The target is a bacterial GNAT family acetyltransferase.

Target sequence: MRPQFEPRRGSERMTIIKLFDNLTHREPVIALWEAIFGYETAHNSPGLVIDKKIAINDELFFVALLDAEVVGTTMAGYDGHRGWIYSVAVHPGHRKQGIGTSLVSHAERALIERGCVKINLQIAQGNESVAAFYSSLGYAEEKRVSMGKRIDENSSISSFSPDTNG

Starting minibinder: MIRKAERKLYALVRLLRRDGAYDPRAVFSYAPSDDRPEVELPPISPRKRRIAERHLKALGITRYRIRR

A model of the two together, with the target as the first chain:
Amino acid sequence: MRPQFEPRRGSERMTIIKLFDNLTHREPVIALWEAIFGYETAHNSPGLVIDKKIAINDELFFVALLDAEVVGTTMAGYDGHRGWIYSVAVHPGHRKQGIGTSLVSHAERALIERGCVKINLQIAQGNESVAAFYSSLGYAEEKRVSMGKRIDENSSISSFSPDTNG
Amino acid sequence: MIRKAERKLYALVRLLRRDGAYDPRAVFSYAPSDDRPEVELPPISPRKRRIAERHLKALGITRYRIRR
């Protein structure tokens, strides 16, 4: 007995990029992100990230569907000065099919339509394959110090420490 | 509800398959603001390109490109 699957082959499948829909895409996107990124804090949780992006309502959250299955995502943002691309994810079983390139290209076009002339992104230190990917799309490394500050309910000013030196 | 752009994209895929010009690396999308279909084709042979461009024109799909 051959363990053959359904005979659905790559040549029979279609990839389409669409705007994220919270009713149908939410849970598959969360599962994809958990498999690829991992999450370390509550404010980085996939559900919270999605809720906040939806609340912005900028129509810059896209999914790639392979025959209705979510196989990739990208988010973009435009603050009037710079475009940003983030949360780019492609299911490992579907890489090297141009899905990541198409997701980024789609986000770039959406940013260009909004008047964006420069797009920034951040890559985890040491991730040479992702850096090579974006270099192939015309992105160049800019040597800058990246600085961040977490703002959350548990960020506190020491409330009764009379001596904070040290 | 299937968007008008989505129906055009499915029609394009059906025609490309019929004519032996479909490449599964192709990626389809549409602009959310104006429901216009978008097509990204991988590097393909001149024959497949001519077939694809004919069907793109017939379906009124003007936003397309061929990746390098």

Every structure and binding effect described here, however believable, is a computed prediction rather than a measurement.

## Trial 1: positions 22 and 56

The binder's loop residue Tyr22 hydrogen-bonds to the backbone of target Arg13, while its helical Leu56 has no steady contact. Is p.Tyr22Phe + p.Leu56Met predicted to reduce affinity?

No, it raises it greatly, and the variant becomes the running best. Phe22 packs against target Glu12, Arg13 and Met14, Met56 stays off the interface, and binder Glu38 loses a hydrogen bond to target His106. A ring without a hydroxyl may settle better against this target loop, though the edits are not tested separately.

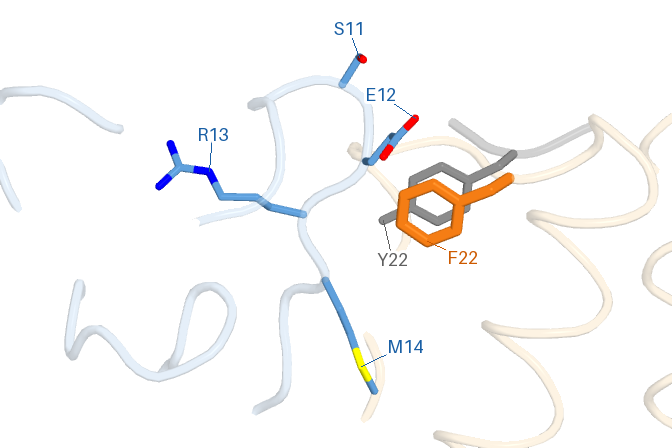
The p.Tyr22Phe site beside target Glu12, Arg13 and Met14, with the old side chain gray, the new one orange and the target's residues blue. Dashes in these pictures mark polar contacts in a single prediction; the text follows the consensus of the predictions, so the two can differ.

## Trial 2: position 31

Ala31, on the binder's first strand, only grazes target Glu113. Does the p.Ala31Arg variant outperform the running best in predicted binding?

Yes, it does, and the edit is kept. Arg31 packs against Glu113 and forms a salt bridge with it. The gain probably comes from a long, positive side chain reaching a carboxylate that alanine cannot engage.

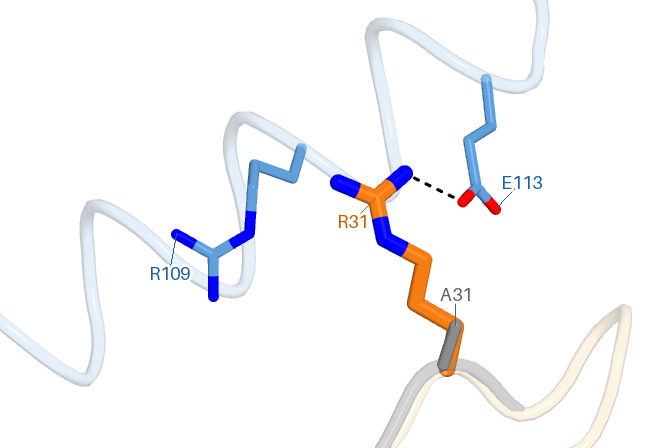
The p.Ala31Arg site with target Arg109 and Glu113.

## Trial 3: positions 6 and 40

Glu6, in the binder's first helix, packs on target Lys18 and forms a salt bridge with it. Glu40, on its second strand, hydrogen-bonds to target Ser102. Would p.Glu6Pro + p.Glu40Asp make modelled binding worse or better?

Far worse, and the variant cannot be placed reliably on the target. Proline removes the charge and tends to disrupt helices, which makes it the likelier cause.

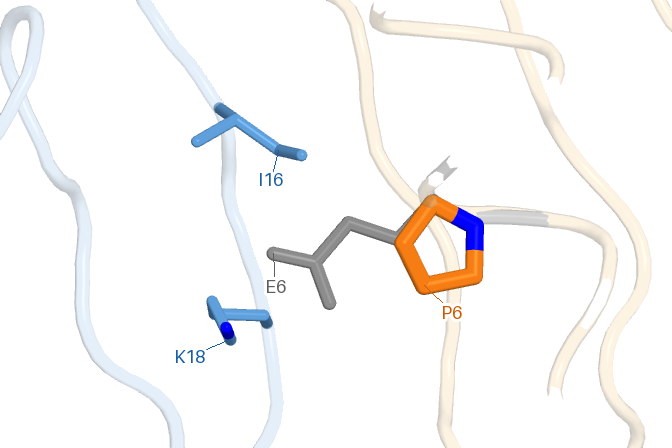
The p.Glu6Pro site, laid onto the earlier design's pose, with target Ile16 and Lys18.

## Trial 4: position 29

Ser29, on the binder's first strand, rests against target Ile17. Does p.Ser29Phe show enhanced predicted affinity over the running best?

No, it is greatly diminished. Phe29 touches target Ile17 and His106, and binder Arg17 gains packing on target Glu12, but binder Arg31 stops packing on target Glu113. The ring may crowd a space suited to a small residue.

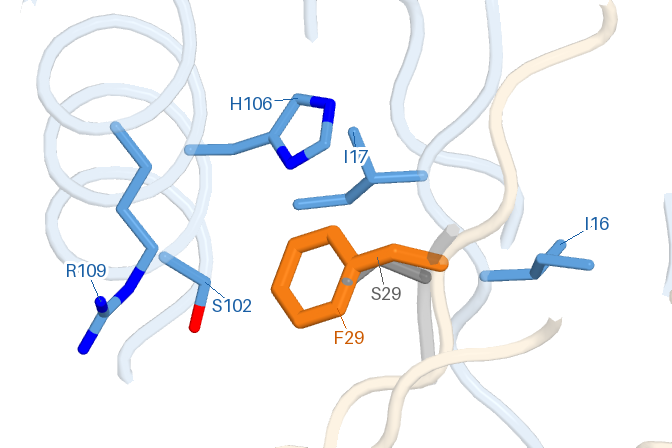
The p.Ser29Phe site with target Ile17, His106 and Arg109.

## Trial 5: positions 32 and 38

The binder's loop residue Pro32 packs on target Leu19, and Glu38, on its second strand, forms a salt bridge with target Arg109. Do the predictions have p.Pro32Ala + p.Glu38Thr favouring or disfavouring binding?

It disfavours binding. Ala32 still touches Leu19, but Thr38 has no lasting contact. The missing charge pair is a likely reason, although losing proline's rigidity could also matter.

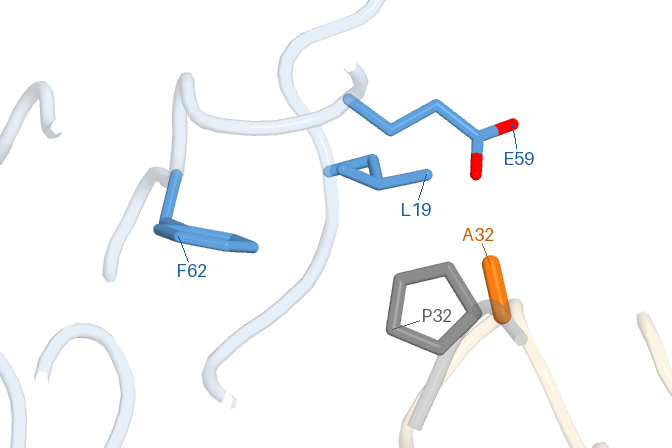
The p.Pro32Ala site with target Leu19, Glu59 and Phe62.

## Trial 6: positions 24 and 40

The binder's loop residue Pro24 lies against target Ser11, and its Glu40 hydrogen-bonds to target Ser102. How does p.Pro24Gly + p.Glu40Asp rate for predicted binding?

Beneficial, most likely, and both edits are carried forward. Gly24 only brushes target Ser11, Arg13 and Thr15, and Asp40 has no steady partner, so the contacts do not explain the gain. Still, Asp40 is tolerated here, which strengthens the case against proline in trial 3.

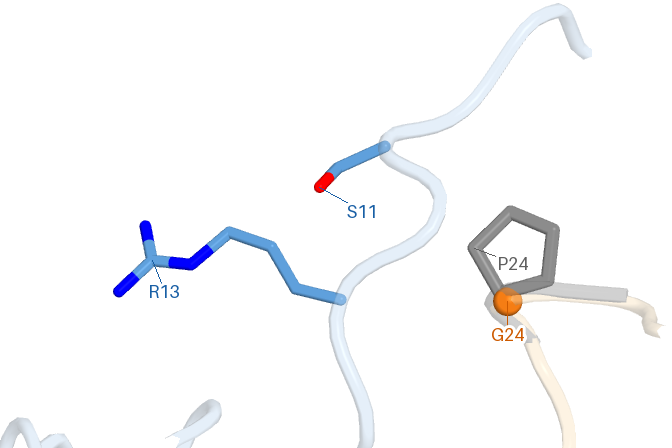
The p.Pro24Gly site with target Ser11 and Arg13.

## Trial 7: positions 6 and 22

Binder Glu6 pairs with target Lys18, and binder Phe22 covers target Glu12, Arg13 and Met14. Is p.Glu6Asp + p.Phe22Ile expected to reduce affinity?

Yes, sharply, and no dependable binding arrangement emerges. Aspartate keeps the charge but may be too short, while branched isoleucine lacks the ring's flat face. Either could be responsible.

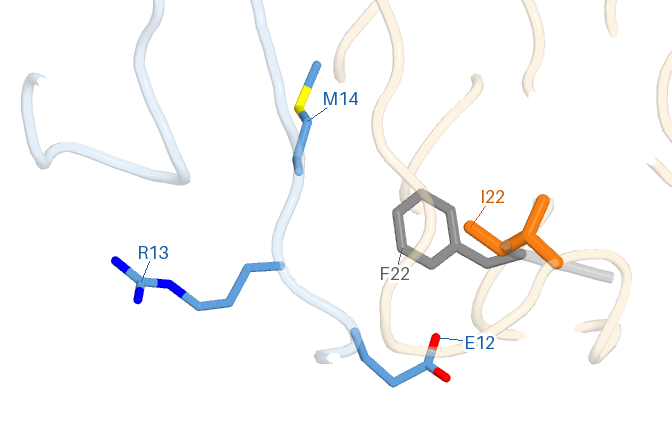
The p.Phe22Ile site, laid onto the earlier design's pose, with target Glu12, Arg13 and Met14.

## Trial 8: position 27

Val27, on the binder's first strand, nestles among target Thr15, Ile17 and Ser102. Does the p.Val27His variant outperform the running best in modelled binding?

No, it underperforms by a wide margin. His27 hydrogen-bonds to target Ser102 and the Gln97 backbone and reaches Gly98 and Ile99, but it leaves Ile17. The new polar bonds apparently cannot replace valine's compact hydrophobic fit.

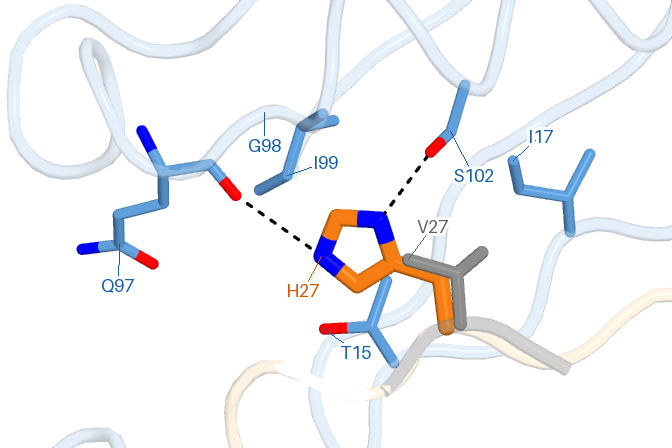
The p.Val27His site with target Thr15, Ile17, Gln97 and Ser102.

## Trial 9: position 38

Binder Glu38 forms a salt bridge with target Arg109. Would p.Glu38Arg make predicted binding worse or better?

Much worse. Arg38 lies against Arg109, putting like charges together, and binder Arg31 loses its packing on target Glu113. Binder Glu6 and Tyr30 gain contacts along the target's strand, but these seem not to offset turning attraction into repulsion.

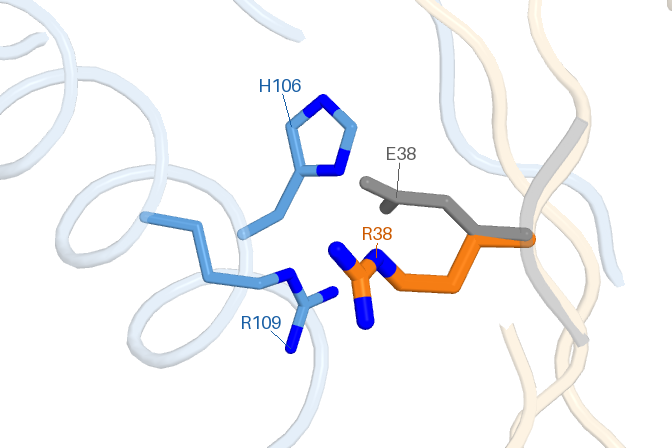
The p.Glu38Arg site with target His106 and Arg109.

## Trial 10: positions 22 and 26

In one binder loop, Phe22 packs on target Glu12, Arg13 and Met14, while Ala26 skims target Thr15. Does p.Phe22Asn + p.Ala26Leu show enhanced computed affinity?

No, it is strongly diminished. Asn22 holds no steady contact, and Leu26 still only skims Thr15. The binder shifts, its Glu6 and Leu9 gaining contacts while its Val13, Arg17 and Phe28 lose some. Giving up the ring may loosen this end of the interface.

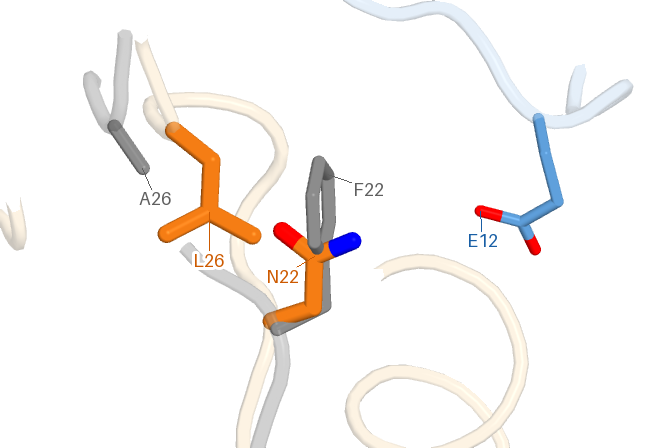
The p.Phe22Asn + p.Ala26Leu sites, with the old binder laid onto the new pose, near target Glu12.

## Trial 11: positions 29 and 31

Binder Ser29 touches target Ile17, and binder Arg31 pairs with target Glu113. Is p.Ser29Ile + p.Arg31Ala predicted to favour or disfavour binding?

It heavily disfavours binding, leaving the binder's placement uncertain. Alanine cannot make the salt bridge, but earlier designs docked with Ala31, so the bulk of Ile29 probably adds to the damage.

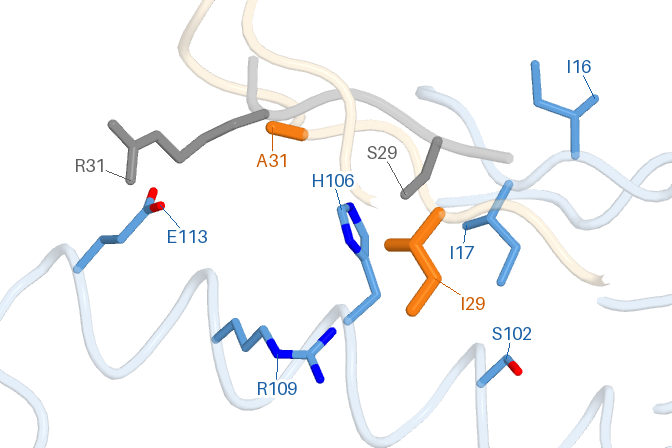
The p.Ser29Ile + p.Arg31Ala sites with target Ile17, His106 and Glu113.

## Trial 12: positions 17 and 28

Arg17, in the binder's first helix, hydrogen-bonds to the backbone of target Glu12. Phe28, on its first strand, packs on target Met14 and Ile16 and makes backbone hydrogen bonds with Thr15 and Ile17. How does p.Arg17Met + p.Phe28Tyr rate for expected binding?

Harmful, most likely. Tyr28 keeps the same contacts, whereas Met17 merely packs on Glu12. Despite new contacts from binder Ser29, Tyr30 and Arg65, the lost hydrogen bond or the added hydroxyl in a nonpolar spot may tip the balance.

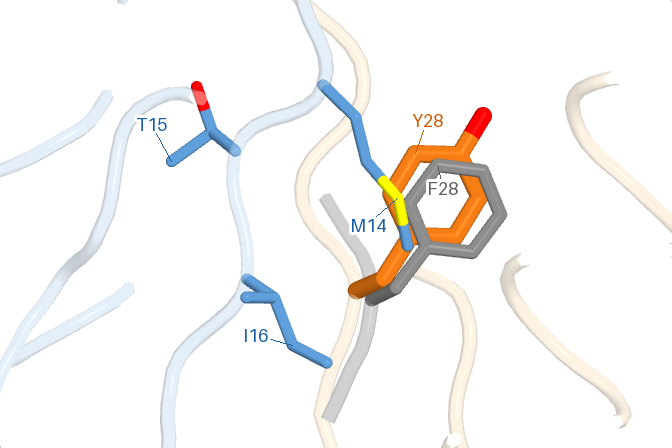
The p.Phe28Tyr site with target Met14, Thr15 and Ile16.

## Trial 13: position 28

Binder Phe28 rests its ring on target Met14 and Ile16. Is p.Phe28Met predicted to reduce affinity?

Yes, severely. Met28 keeps the backbone hydrogen bonds and touches Ile16, but loses Met14. The binder shifts, and although some contacts form elsewhere, its Arg17 and Phe22 let go of target Glu12 and its Ser29 leaves target Ile17. A flexible chain seems unable to seat the binder as the rigid ring does.

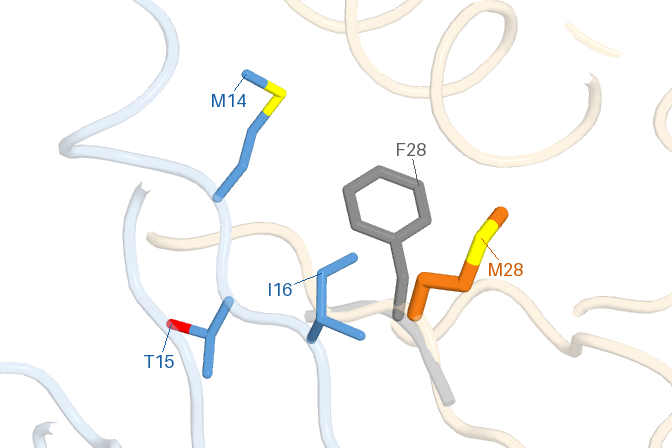
The p.Phe28Met site with target Met14, Thr15 and Ile16.

## Trial 14: positions 3 and 27

Arg3, near the binder's N-terminus, lightly touches target Leu19 and Glu59, and binder Val27 packs on target Thr15, Ile17 and Ser102. Does the p.Arg3Val + p.Val27Ile variant outperform the running best in predicted binding?

No, it underperforms. Val3 has no stable contact, while Ile27 keeps valine's partners and adds target Gly98 and Ile99. Further along, binder Tyr30 and Arg31 gain contacts, but target Glu113 loses its packing with Arg31 and a hydrogen bond from binder Ser33. The larger residue may nudge the strand, though losing Arg3 could also count.

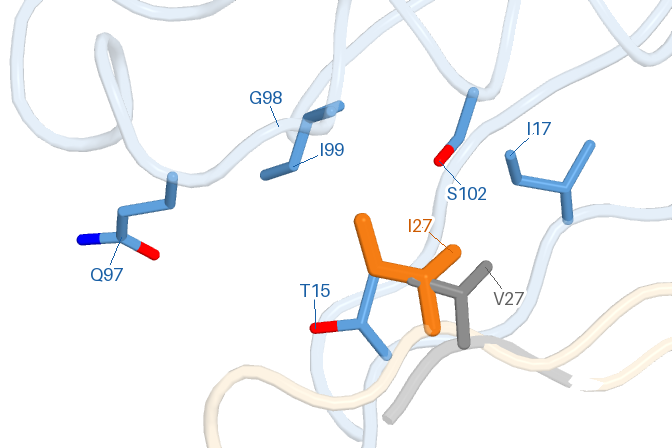
The p.Val27Ile site with target Thr15, Ile17, Gly98, Ile99 and Ser102.

## Trial 15: positions 9 and 67

Leu9, in the binder's first helix, grazes target Met14 and Ile16, and Arg67, near its C-terminus, grazes target Ser102. Would p.Leu9Val + p.Arg67Thr make computed binding worse or better?

Far worse, with no trustworthy model of the complex. Such light contacts do not explain the drop. Valine suits helices less well than leucine, so the binder's own fold may suffer.

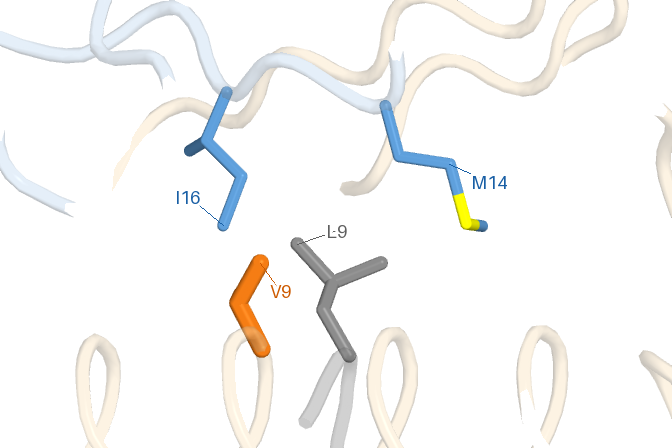
The p.Leu9Val site with target Met14 and Ile16.

## Trial 16: positions 29 and 31

Binder Ser29 sits on target Ile17, and binder Arg31 forms its salt bridge with target Glu113. Does p.Ser29Val + p.Arg31Ala show enhanced predicted affinity?

No, it is much diminished, and the docking is unreliable. Even valine may be too bulky at position 29, although the accompanying loss of Arg31 clouds that reading.

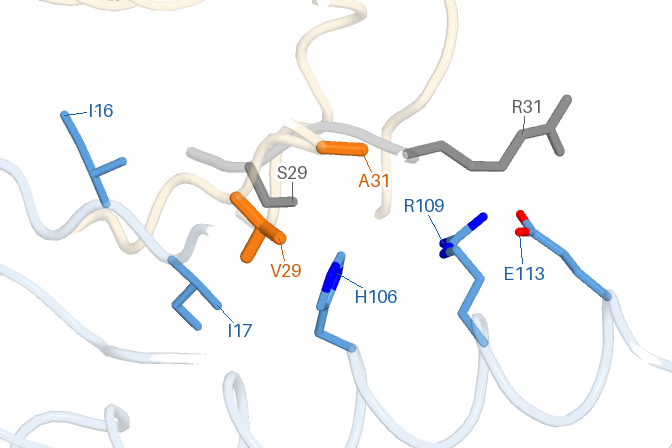
The p.Ser29Val + p.Arg31Ala sites with target Ile17, His106 and Glu113.

## Trial 17: positions 17 and 22

Binder Arg17 bonds to the backbone of target Glu12, and binder Phe22 packs on the same target loop. Is p.Arg17His + p.Phe22Met expected to favour or disfavour binding?

It strongly disfavours binding, and the prediction settles on no clear placement. Histidine lacks arginine's reach and methionine lacks a ring, so both holds on this loop may weaken together.

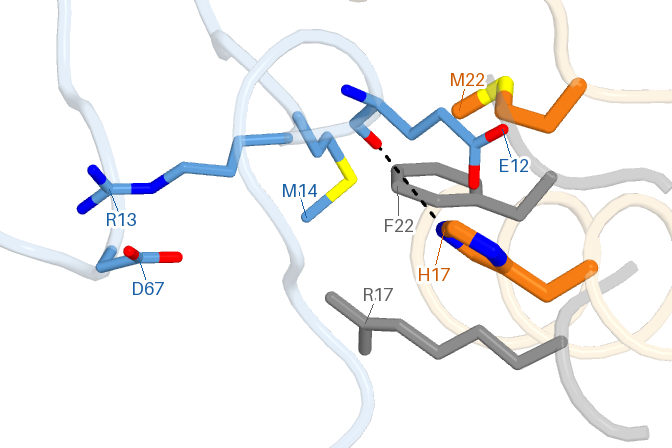
The p.Arg17His + p.Phe22Met sites with target Glu12, Arg13 and Met14.

## Trial 18: position 6

Binder Glu6 forms a salt bridge with target Lys18. How does p.Glu6Gly rate for modelled binding?

Very harmful, most likely, and the binder can no longer be positioned with confidence. This lone edit shows that the position matters. Glycine removes the charge and tends to destabilise helices, and both effects may contribute.

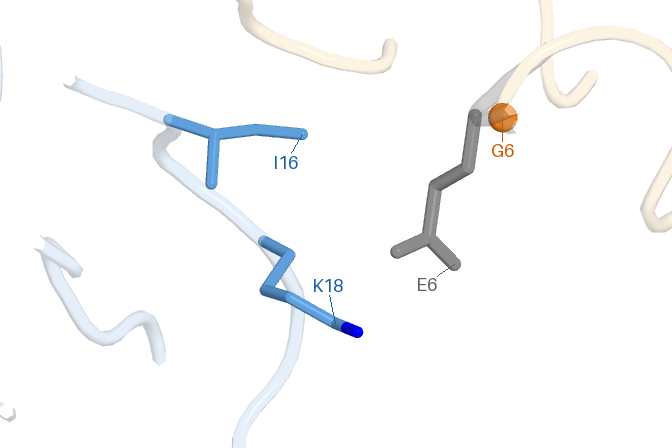
The p.Glu6Gly site, laid onto the earlier design's pose, with target Ile16 and Lys18.

## Trial 19: positions 22 and 31

Binder Phe22 spans target Glu12, Arg13 and Met14, and binder Arg31 pairs with target Glu113. Is p.Phe22Trp + p.Arg31Gln predicted to reduce affinity?

Yes, it reduces it. Trp22 packs only on Met14. Gln31 leaves Glu113 to hydrogen-bond with target His106 and pack on it and Ala110, while binder Ser29 and Glu6 also gain contacts. These seem not to repay the lost salt bridge, the larger ring's narrower contact, or both.

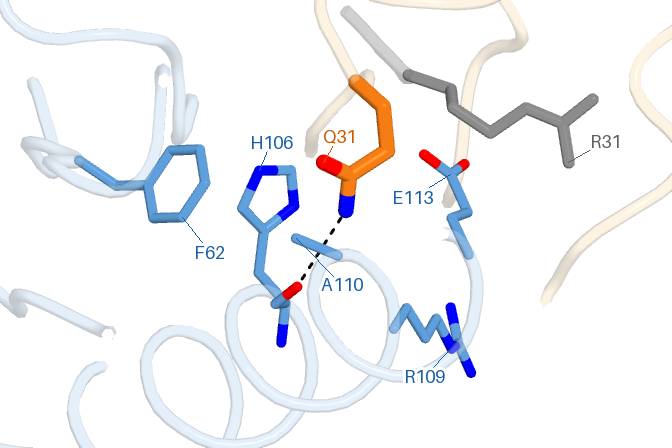
The p.Arg31Gln site with target His106, Ala110 and Glu113.

## What the predictions favour

The best design overall comes from trial 6. It carries p.Tyr22Phe + p.Pro24Gly + p.Ala31Arg + p.Glu40Asp + p.Leu56Met and is predicted to bind far better than the starting design, with a confidently modelled interface.

Final sequence: MIRKAERKLYALVRLLRRDGAFDGRAVFSYRPSDDRPEVDLPPISPRKRRIAERHMKALGITRYRIRR

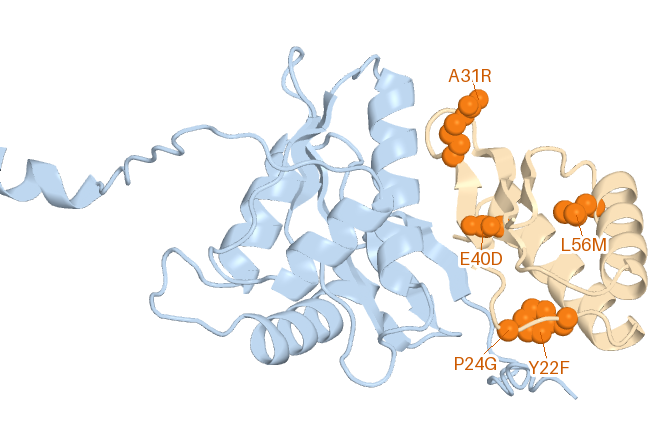
The whole final complex, with the target pale blue, the binder pale orange and the side chains that differ from the start as orange spheres.

The predictions favour a binder strand paired with the target's backbone at Thr15 and Ile17. That strand does best with compact, nonpolar valine at 27, phenylalanine at 28 over target Met14 and Ile16, and small serine at 29. Just beyond, binder Tyr30 and Pro32 pack on target Lys18 and Leu19.

At the target's Glu12 to Met14 loop, the favoured binder residues are phenylalanine at 22 and a long hydrogen-bond donor, arginine, at 17, although these were only changed alongside other edits. Binder Tyr10 and Val13 add packing on Met14. Around this core, the predictions favour matched charges: binder Glu6 with target Lys18, binder Arg31 with target Glu113, and binder Glu38 with target Arg109.

They argue against bulk at binder position 29, a polar ring at 27, losing the ring at 22 or 28, helix breakers at 6, and a positive charge facing target Arg109. Extra contacts alone are a poor guide, since several variants gain them and are still predicted to bind worse.